A binder for this translational machinery protein from Myxococcia must satisfy two kinds of chemistry at once. The site offers greasy helix and loop side chains, which favor burial, beside a strand whose backbone and glutamates need polar partners. All structures and outcomes here are computational predictions, and none comes from an assay.

The target sequence is: MALHTVIWIDHSQARIFDFDDESVHEVDVEAPHRHVRSRAAVSGRKEDSSGFFHDVAEKLNADHELLITGPSDAKLGLIKHIHAHHAALVPNIVGVETVDHPSDGQIVAYAKKYFRAADRLR

The starting binder, a nanobody numbered sequentially along its chain, is: QVQLVESGGGLVQPGGSLRLSCAASGFTESLLVMAWFRQAPGKEREGVSWLRLVVDSPTYVDSVKDRFTISRHNANNTVYLQMNMLKPEDTAIYYCAAGRSLRNLDNAGQYDYWGQGTQVTVSS

The two are predicted to dock like this:
């Protein structure tokens, strides 16, 4: 059974990997599309990403330690959303790392290295 | 490397207040948490309060809840501990700590950087 989750998230998508020593399971979440009319409707305020972050948080396993990664500030937005709306997941977030545009294999390898190092510090 | 410098300790009467400060400098961009620990004579170092830096979310141990407030001003790397209604049992050396992991935040072993400590003495 997978005990760890790594999330790679930017403003367009999230790639979620549940894994253990033997297996990896991936789930992807896409951010909603924007229309020109929708841009005008939000012109006085920032784009509302709460629906996207909600969908991501709903895919996360509350029994797993979570490493949140990404190239930019979308990962910080997800953390803030989890804190505000998914409080049960807060204790599961163990790390936040900047990772720029990895392949799926690179994300999983990075996370395996991260969690093996973190587990030795227990 | 990150350096932590505490200030604000001292001698105060029971019921008094002190404000501790911890300034972090150096390569601080990887820090996820800053915390206060304390160590009384003859005791092990124990957690007091910690602040998750991304969300400015404070946590307190039960013995200081409602008396102490941890905060950070304007998202800088200076963290404060406002200590009100001080008791003799709060007497300790107070240490600032900072870490790159959010695992087991009440455990001193999880923190990567430490200050030299500042003495707080509560005595009549």
């Amino acid at each position: 059974m997978a005990l760890h989750t790594v999330i790679w998230i930017d403003h367009s998508q999230a790639r979620i990997f549940d894994f253990d020593d033997e297996s990896v399971h991936e789930v992807d979440v896409e951010a909603p599309h924007r229309h020109v009319r929708s841009r005008a409707a939000v012109s006085g305020r920032k784009e509302d990403s709460s629906g996207f972050f909600h969908d991501v948080a709903e895919k996360l396993n509350a029994d797993h330690e979570l490493l949140i990664t990404g190239p930019s500030d979308a990962k910080l937005g997800l953390i803030k959303h989890i804190h505000a709306h998914h409080a049960a997941l807060v204790p599961n977030i163990v790390g936040v790392e900047t990772v720029d545009h990895p392949s799926d294999g690179q994300i999983v390898a990075y996370a395996k290295k991260y969690f093996r190092a973190a587990d030795r510090l227990r | 490397q990150v350096q932590l410098v505490e200030s604000g300790g001292g001698l105060v009467q029971p019921g008094g207040s002190l404000r501790l400060s911890c300034a972090a400098s150096g390569f601080t961009e990887s820090l996820l948490v800053m915390a206060w620990f304390r160590q009384a004579p003859g005791k092990e170092r124990e957690g007091v309060s910690w602040l998750r830096l991304v969300v400015d979310s404070p946590t307190y141990v039960d013995s200081v809840k409602d008396r102490f407030t941890i905060s950070r001003h304007n998202a800088n790397n200076t963290v404060y501990l406002q200590m009100n209604m001080l008791k003799p049992e709060d007497t300790a050396i107070y240490y600032c700590a900072a870490g790159r992991s959010l695992r087991n935040l009440d455990n001193a072993g999880q923190y990567d950087y430490w200050g030299q400590g500042t003495q707080v003495t509560v005595s009549s």

Each variant is compared with the parent, the best design so far. Substitutions are always in the binder, mostly in its loops CDR1, CDR2 and CDR3.

The first variant is Arg52→Lys/Val54→Tyr, in CDR2. Arg52 grazes target His83 and Val90, while Val54 rests against target Leu76 and Ile79. Predicted affinity decreases sharply, and no reliable binding mode emerges. Tyrosine may be too bulky against the helix, but the substitutions cannot be judged separately.

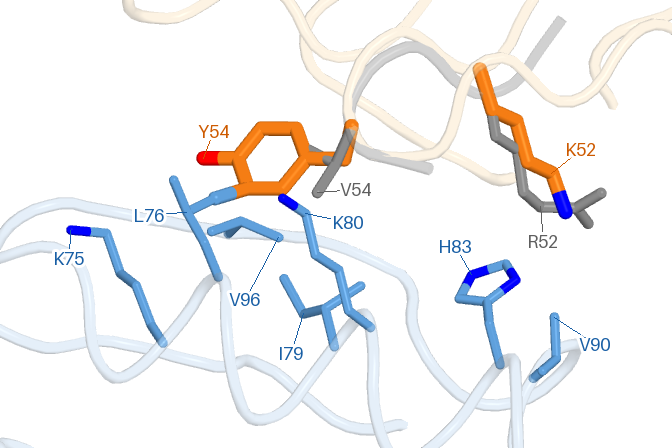
Arg52→Lys/Val54→Tyr near target Leu76, Ile79, His83 and Val90, with old side chains gray, new ones orange and target residues blue. Here and below, any dashes link polar atoms that lie close in one sampled model; the text goes by what most predictions agree on, which may be fewer bonds.

Arg103→Asn replaces a CDR3 residue that forms salt bridges with target Glu65 and Asp119, contacts Val94, Ala118 and Arg122, and hydrogen-bonds to the Ala118 backbone. Predicted binding is much weaker, with no dependable placement. Asparagine presumably lacks the reach and charge to engage those acids.

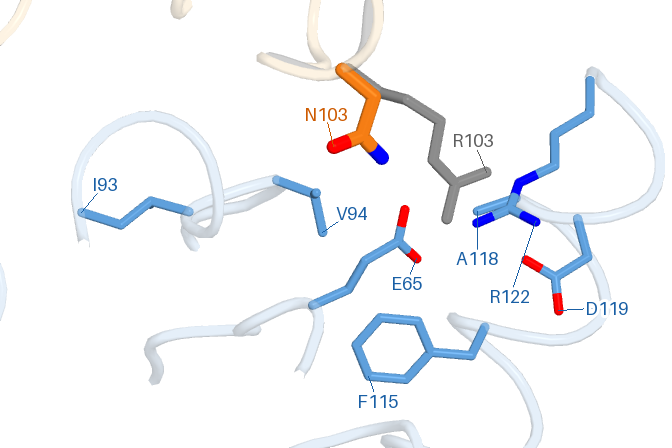
Arg103→Asn, overlaid on the parent's pose, near target Glu65, Asp119 and Arg122.

Leu32→Ile/Leu102→Phe alters two leucines. Leu32 in CDR1 covers target Gly95 and Val96; Leu102 in CDR3 meets target Ile93 and Val94, pairing backbones with the latter. Predicted affinity decreases. The binder shifts: Ile32 keeps only Val96, and Phe102 lies among target Ile79, His83, Val90 and Ile93, now pairing with the Ile93 backbone. Binder Arg103 loses target Ala118, so the ring's new contacts may come at a cost elsewhere.

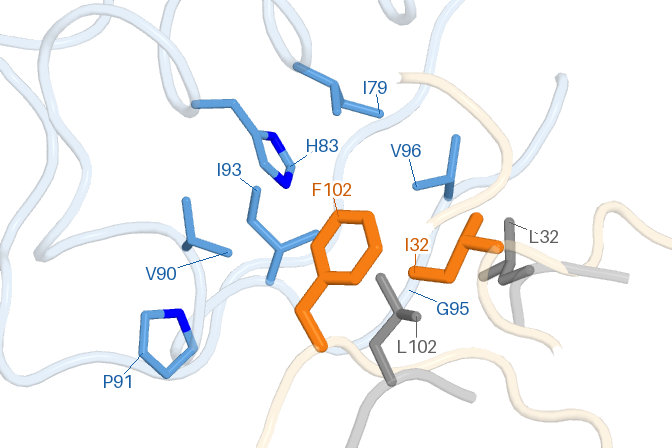
Leu32→Ile/Leu102→Phe near target Ile79, His83, Ile93 and Val96.

Ser101→Ile/Arg103→Glu changes a serine that brushes target Val94, along with the salt-bridging arginine. Predicted binding is far weaker, and the complex cannot be modelled with confidence. Placing an acid near target Glu65 and Asp119 is a plausible cause, though isoleucine may contribute.

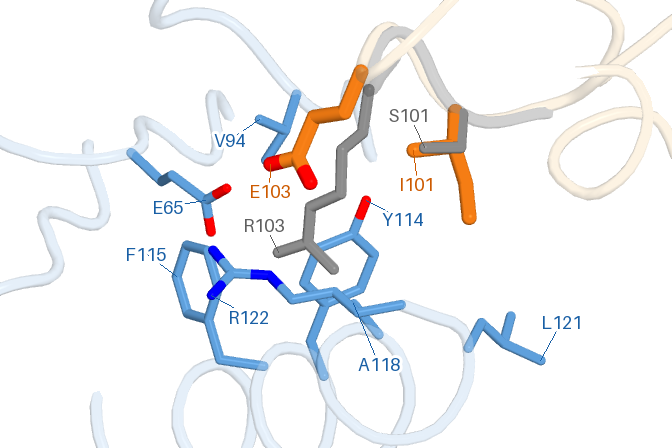
Ser101→Ile/Arg103→Glu, overlaid on the parent's pose, near target Glu65, Val94 and Arg122.

Val55→Tyr enlarges a CDR2 side chain seated against target Ile79, Lys80 and His83. Predicted affinity decreases steeply, leaving no credible pose. The helix face probably has too little room for the ring.

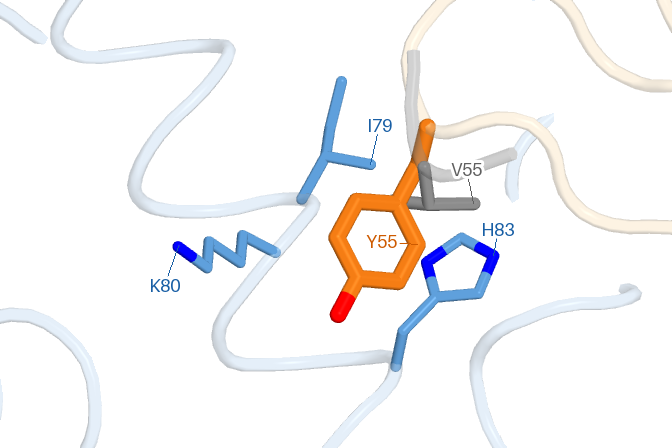
Val55→Tyr beside target Ile79, Lys80 and His83.

Leu32→Val shortens the residue lying over target Gly95 and Val96. The result is much weaker predicted binding and an uncertain placement. Since isoleucine also appears in a weaker variant, the strand may prefer leucine's shape to branching close to the backbone.

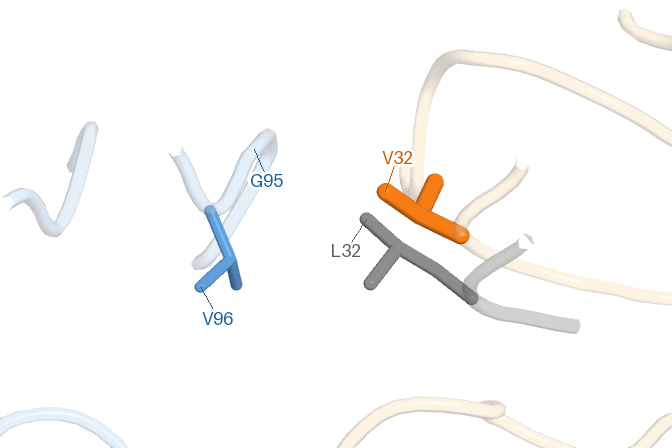
Leu32→Val beside target Gly95 and Val96.

Ser57→Ala removes a CDR2 hydroxyl that lightly touches target His83. Predicted affinity increases, and this variant becomes the parent. Alanine touches His83 just as lightly, while binder Arg52 gains target Val90 and binder Val55 loses Ile79. These small changes do not clearly explain the gain.

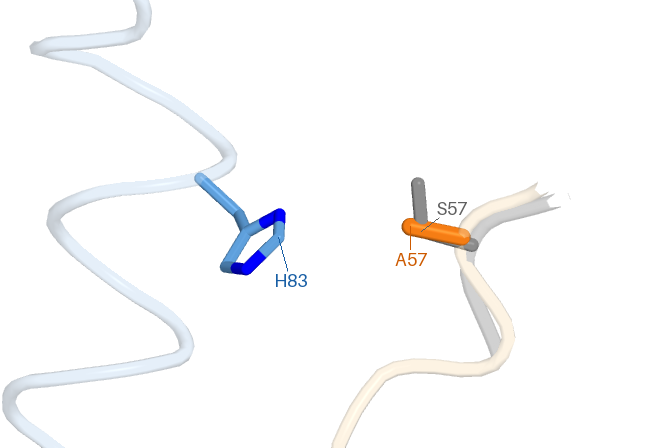
Ser57→Ala near target His83.

Val54→Gln puts an amide in place of the side chain against target Leu76 and Ile79. Predicted binding is essentially unchanged, and the parent stays. Glutamine contacts target Val96 instead, perhaps trading one modest contact for another.

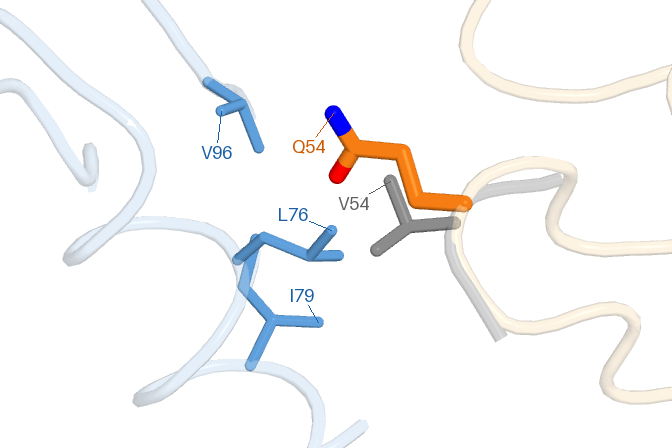
Val54→Gln among target Leu76, Ile79 and Val96.

Leu31→Thr/Met34→Val/Asp112→Asn changes two CDR1 residues and one in CDR3, none in steady contact with the target. Predicted binding is stronger, and all three are carried forward. Only Asn112 reaches the target, skimming Leu121, but the pose shifts. Binder Glu29 gains a salt bridge to target Lys75 and a hydrogen bond to Thr98, and binder Ser30 bonds to the Val96 backbone, while some nonpolar contacts lapse. The benefit seems indirect and cannot be assigned to one substitution.

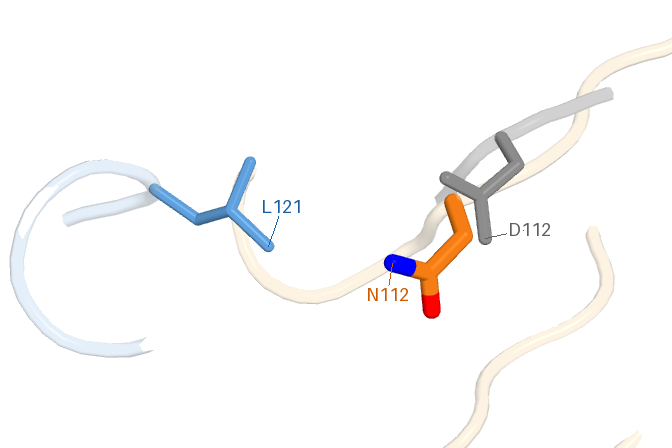
Asp112→Asn near target Leu121.

Ser101→Phe enlarges a residue that now sits against target Val94. Predicted affinity decreases greatly. The ring reaches target Tyr114, Ala118 and Leu121, but binder Glu29 loses its salt bridge and Ser30 its backbone bond, and Leu102 switches its pairing from target Ile93 to Val94. Accommodating the ring apparently disturbs the polar contacts along the strand.

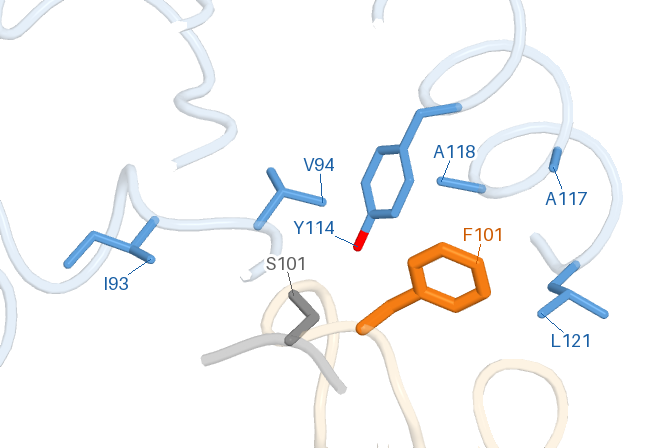
Ser101→Phe among target Val94, Tyr114, Ala118 and Leu121.

Ser101→Gly/Asn112→His alters the same serine on target Val94 and the asparagine near target Leu121. Predicted affinity holds about level, so neither is kept. Glycine only grazes target Ile93, Val94 and Gly95, histidine leans on Leu121, and binder Ser30 gains a hydrogen bond to target Glu97. Gains and losses may cancel.

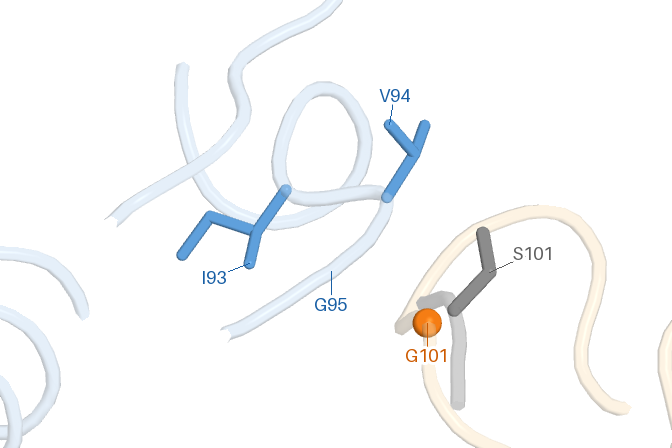
Ser101→Gly beside target Ile93, Val94 and Gly95.

Arg52→Ile/Gln110→Glu changes two peripheral residues, the first just touching target His83 and Val90, the second target Arg122. Predicted affinity increases, giving a new parent. Both new side chains remain marginal, but binder Ser30 bonds to target Glu97 and binder Val54 regains Leu76. Glutamate may be attracted to Arg122, although no salt bridge appears and neither substitution is tested alone.

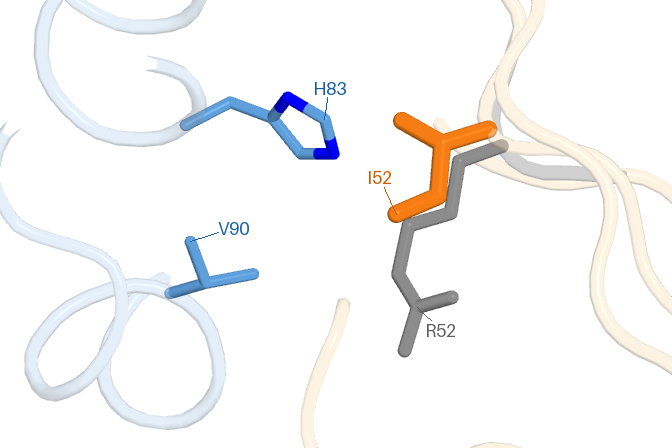
Arg52→Ile near target His83 and Val90.

Ser30→Asn/Val34→Met/Ile52→Arg combines two reversions with replacement of the serine bonded to target Glu97 and the Val96 backbone. Val34 has no steady partner, and Ile52 brushes target His83. Predicted binding is far weaker. Asn30 makes no lasting contact, the pose shifts, and binder Glu29 loses target Lys75. Disruption of this CDR1 network is a likely cause, whichever substitution triggers it.

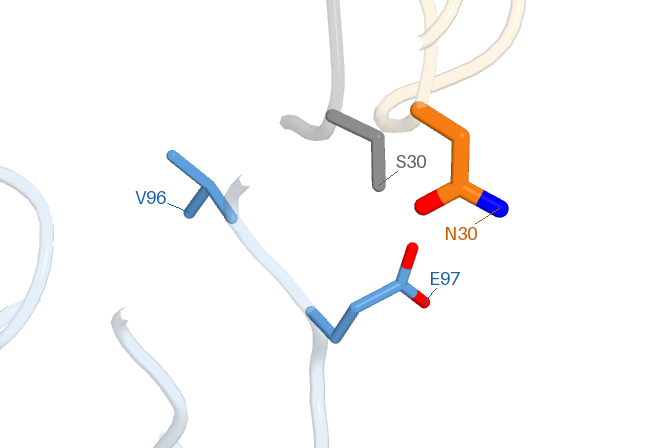
Ser30→Asn beside target Val96 and Glu97.

Thr31→Leu restores the original residue at a position without steady target contact. Predicted affinity is about the same, and threonine stays. Leucine also finds no partner, suggesting that the earlier gain owes more to Val34 or Asn112.

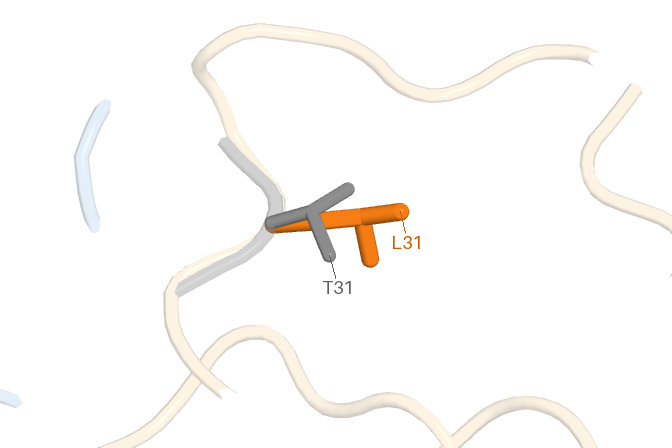
Thr31→Leu, with no target residue close enough to draw.

Ser30→Arg/Ala57→Tyr/Arg100→Met replaces the hydrogen-bonding serine, the alanine near target His83, and a CDR3 arginine salt-bridged to target Glu97. Predicted binding is weaker. Arg30 takes over the bridge but lacks the Val96 backbone bond, Tyr57 lies against His83, and Met100 merely skims target Val94 and Gly95. The new contacts seem not to repay the polar ones lost.

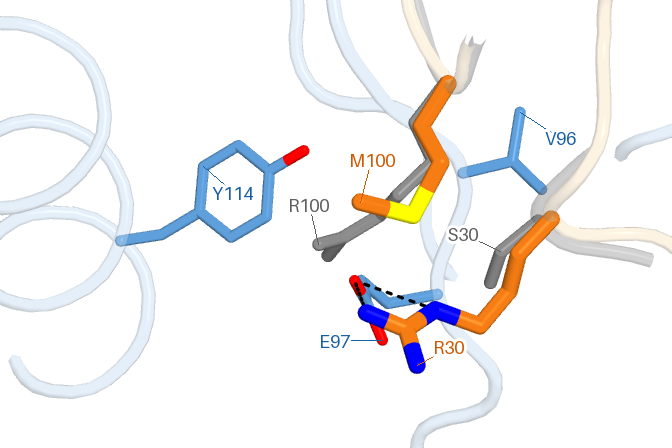
Ser30→Arg and Arg100→Met near target Val96, Glu97 and Tyr114.

The best design carries Leu31→Thr/Met34→Val/Arg52→Ile/Ser57→Ala/Gln110→Glu/Asp112→Asn. Its predicted binding is much stronger than that of the start, and its interface is modelled with confidence.

Its sequence is: QVQLVESGGGLVQPGGSLRLSCAASGFTESTLVVAWFRQAPGKEREGVSWLILVVDAPTYVDSVKDRFTISRHNANNTVYLQMNMLKPEDTAIYYCAAGRSLRNLDNAGEYNYWGQGTQVTVSS

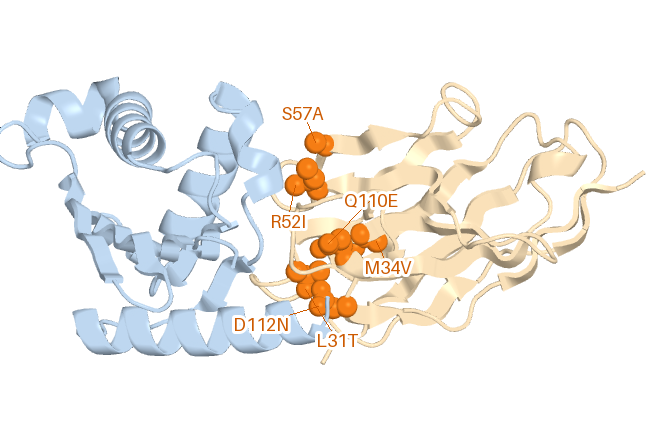
The final complex, with the target pale blue, the binder pale orange and side chains that differ from the start as orange spheres.

The predictions favor a binder that follows the target strand with matched polar groups: Glu29 for target Lys75 and Thr98, Ser30 for the Val96 backbone and Glu97, and Arg100 for Glu97. Binder position 103 needs a long, positive side chain toward target Glu65, despite nearby Arg122. Leucine is favored at binder position 32, over target Val96, and at 102, where it meets target Val90 and Ile93 and pairs with the Ile93 backbone.

Against the target helix from Leu76 to His83, valines at binder positions 54 and 55 serve well, with glutamine tolerated at 54 and alanine favored at 57. Position 101 is best kept small. The predictions disfavor aromatic rings at 55 and 101, shortening Leu32, and removing the charge of Arg103. The modelled gains come from the margins of the interface, with the central side chains left in place.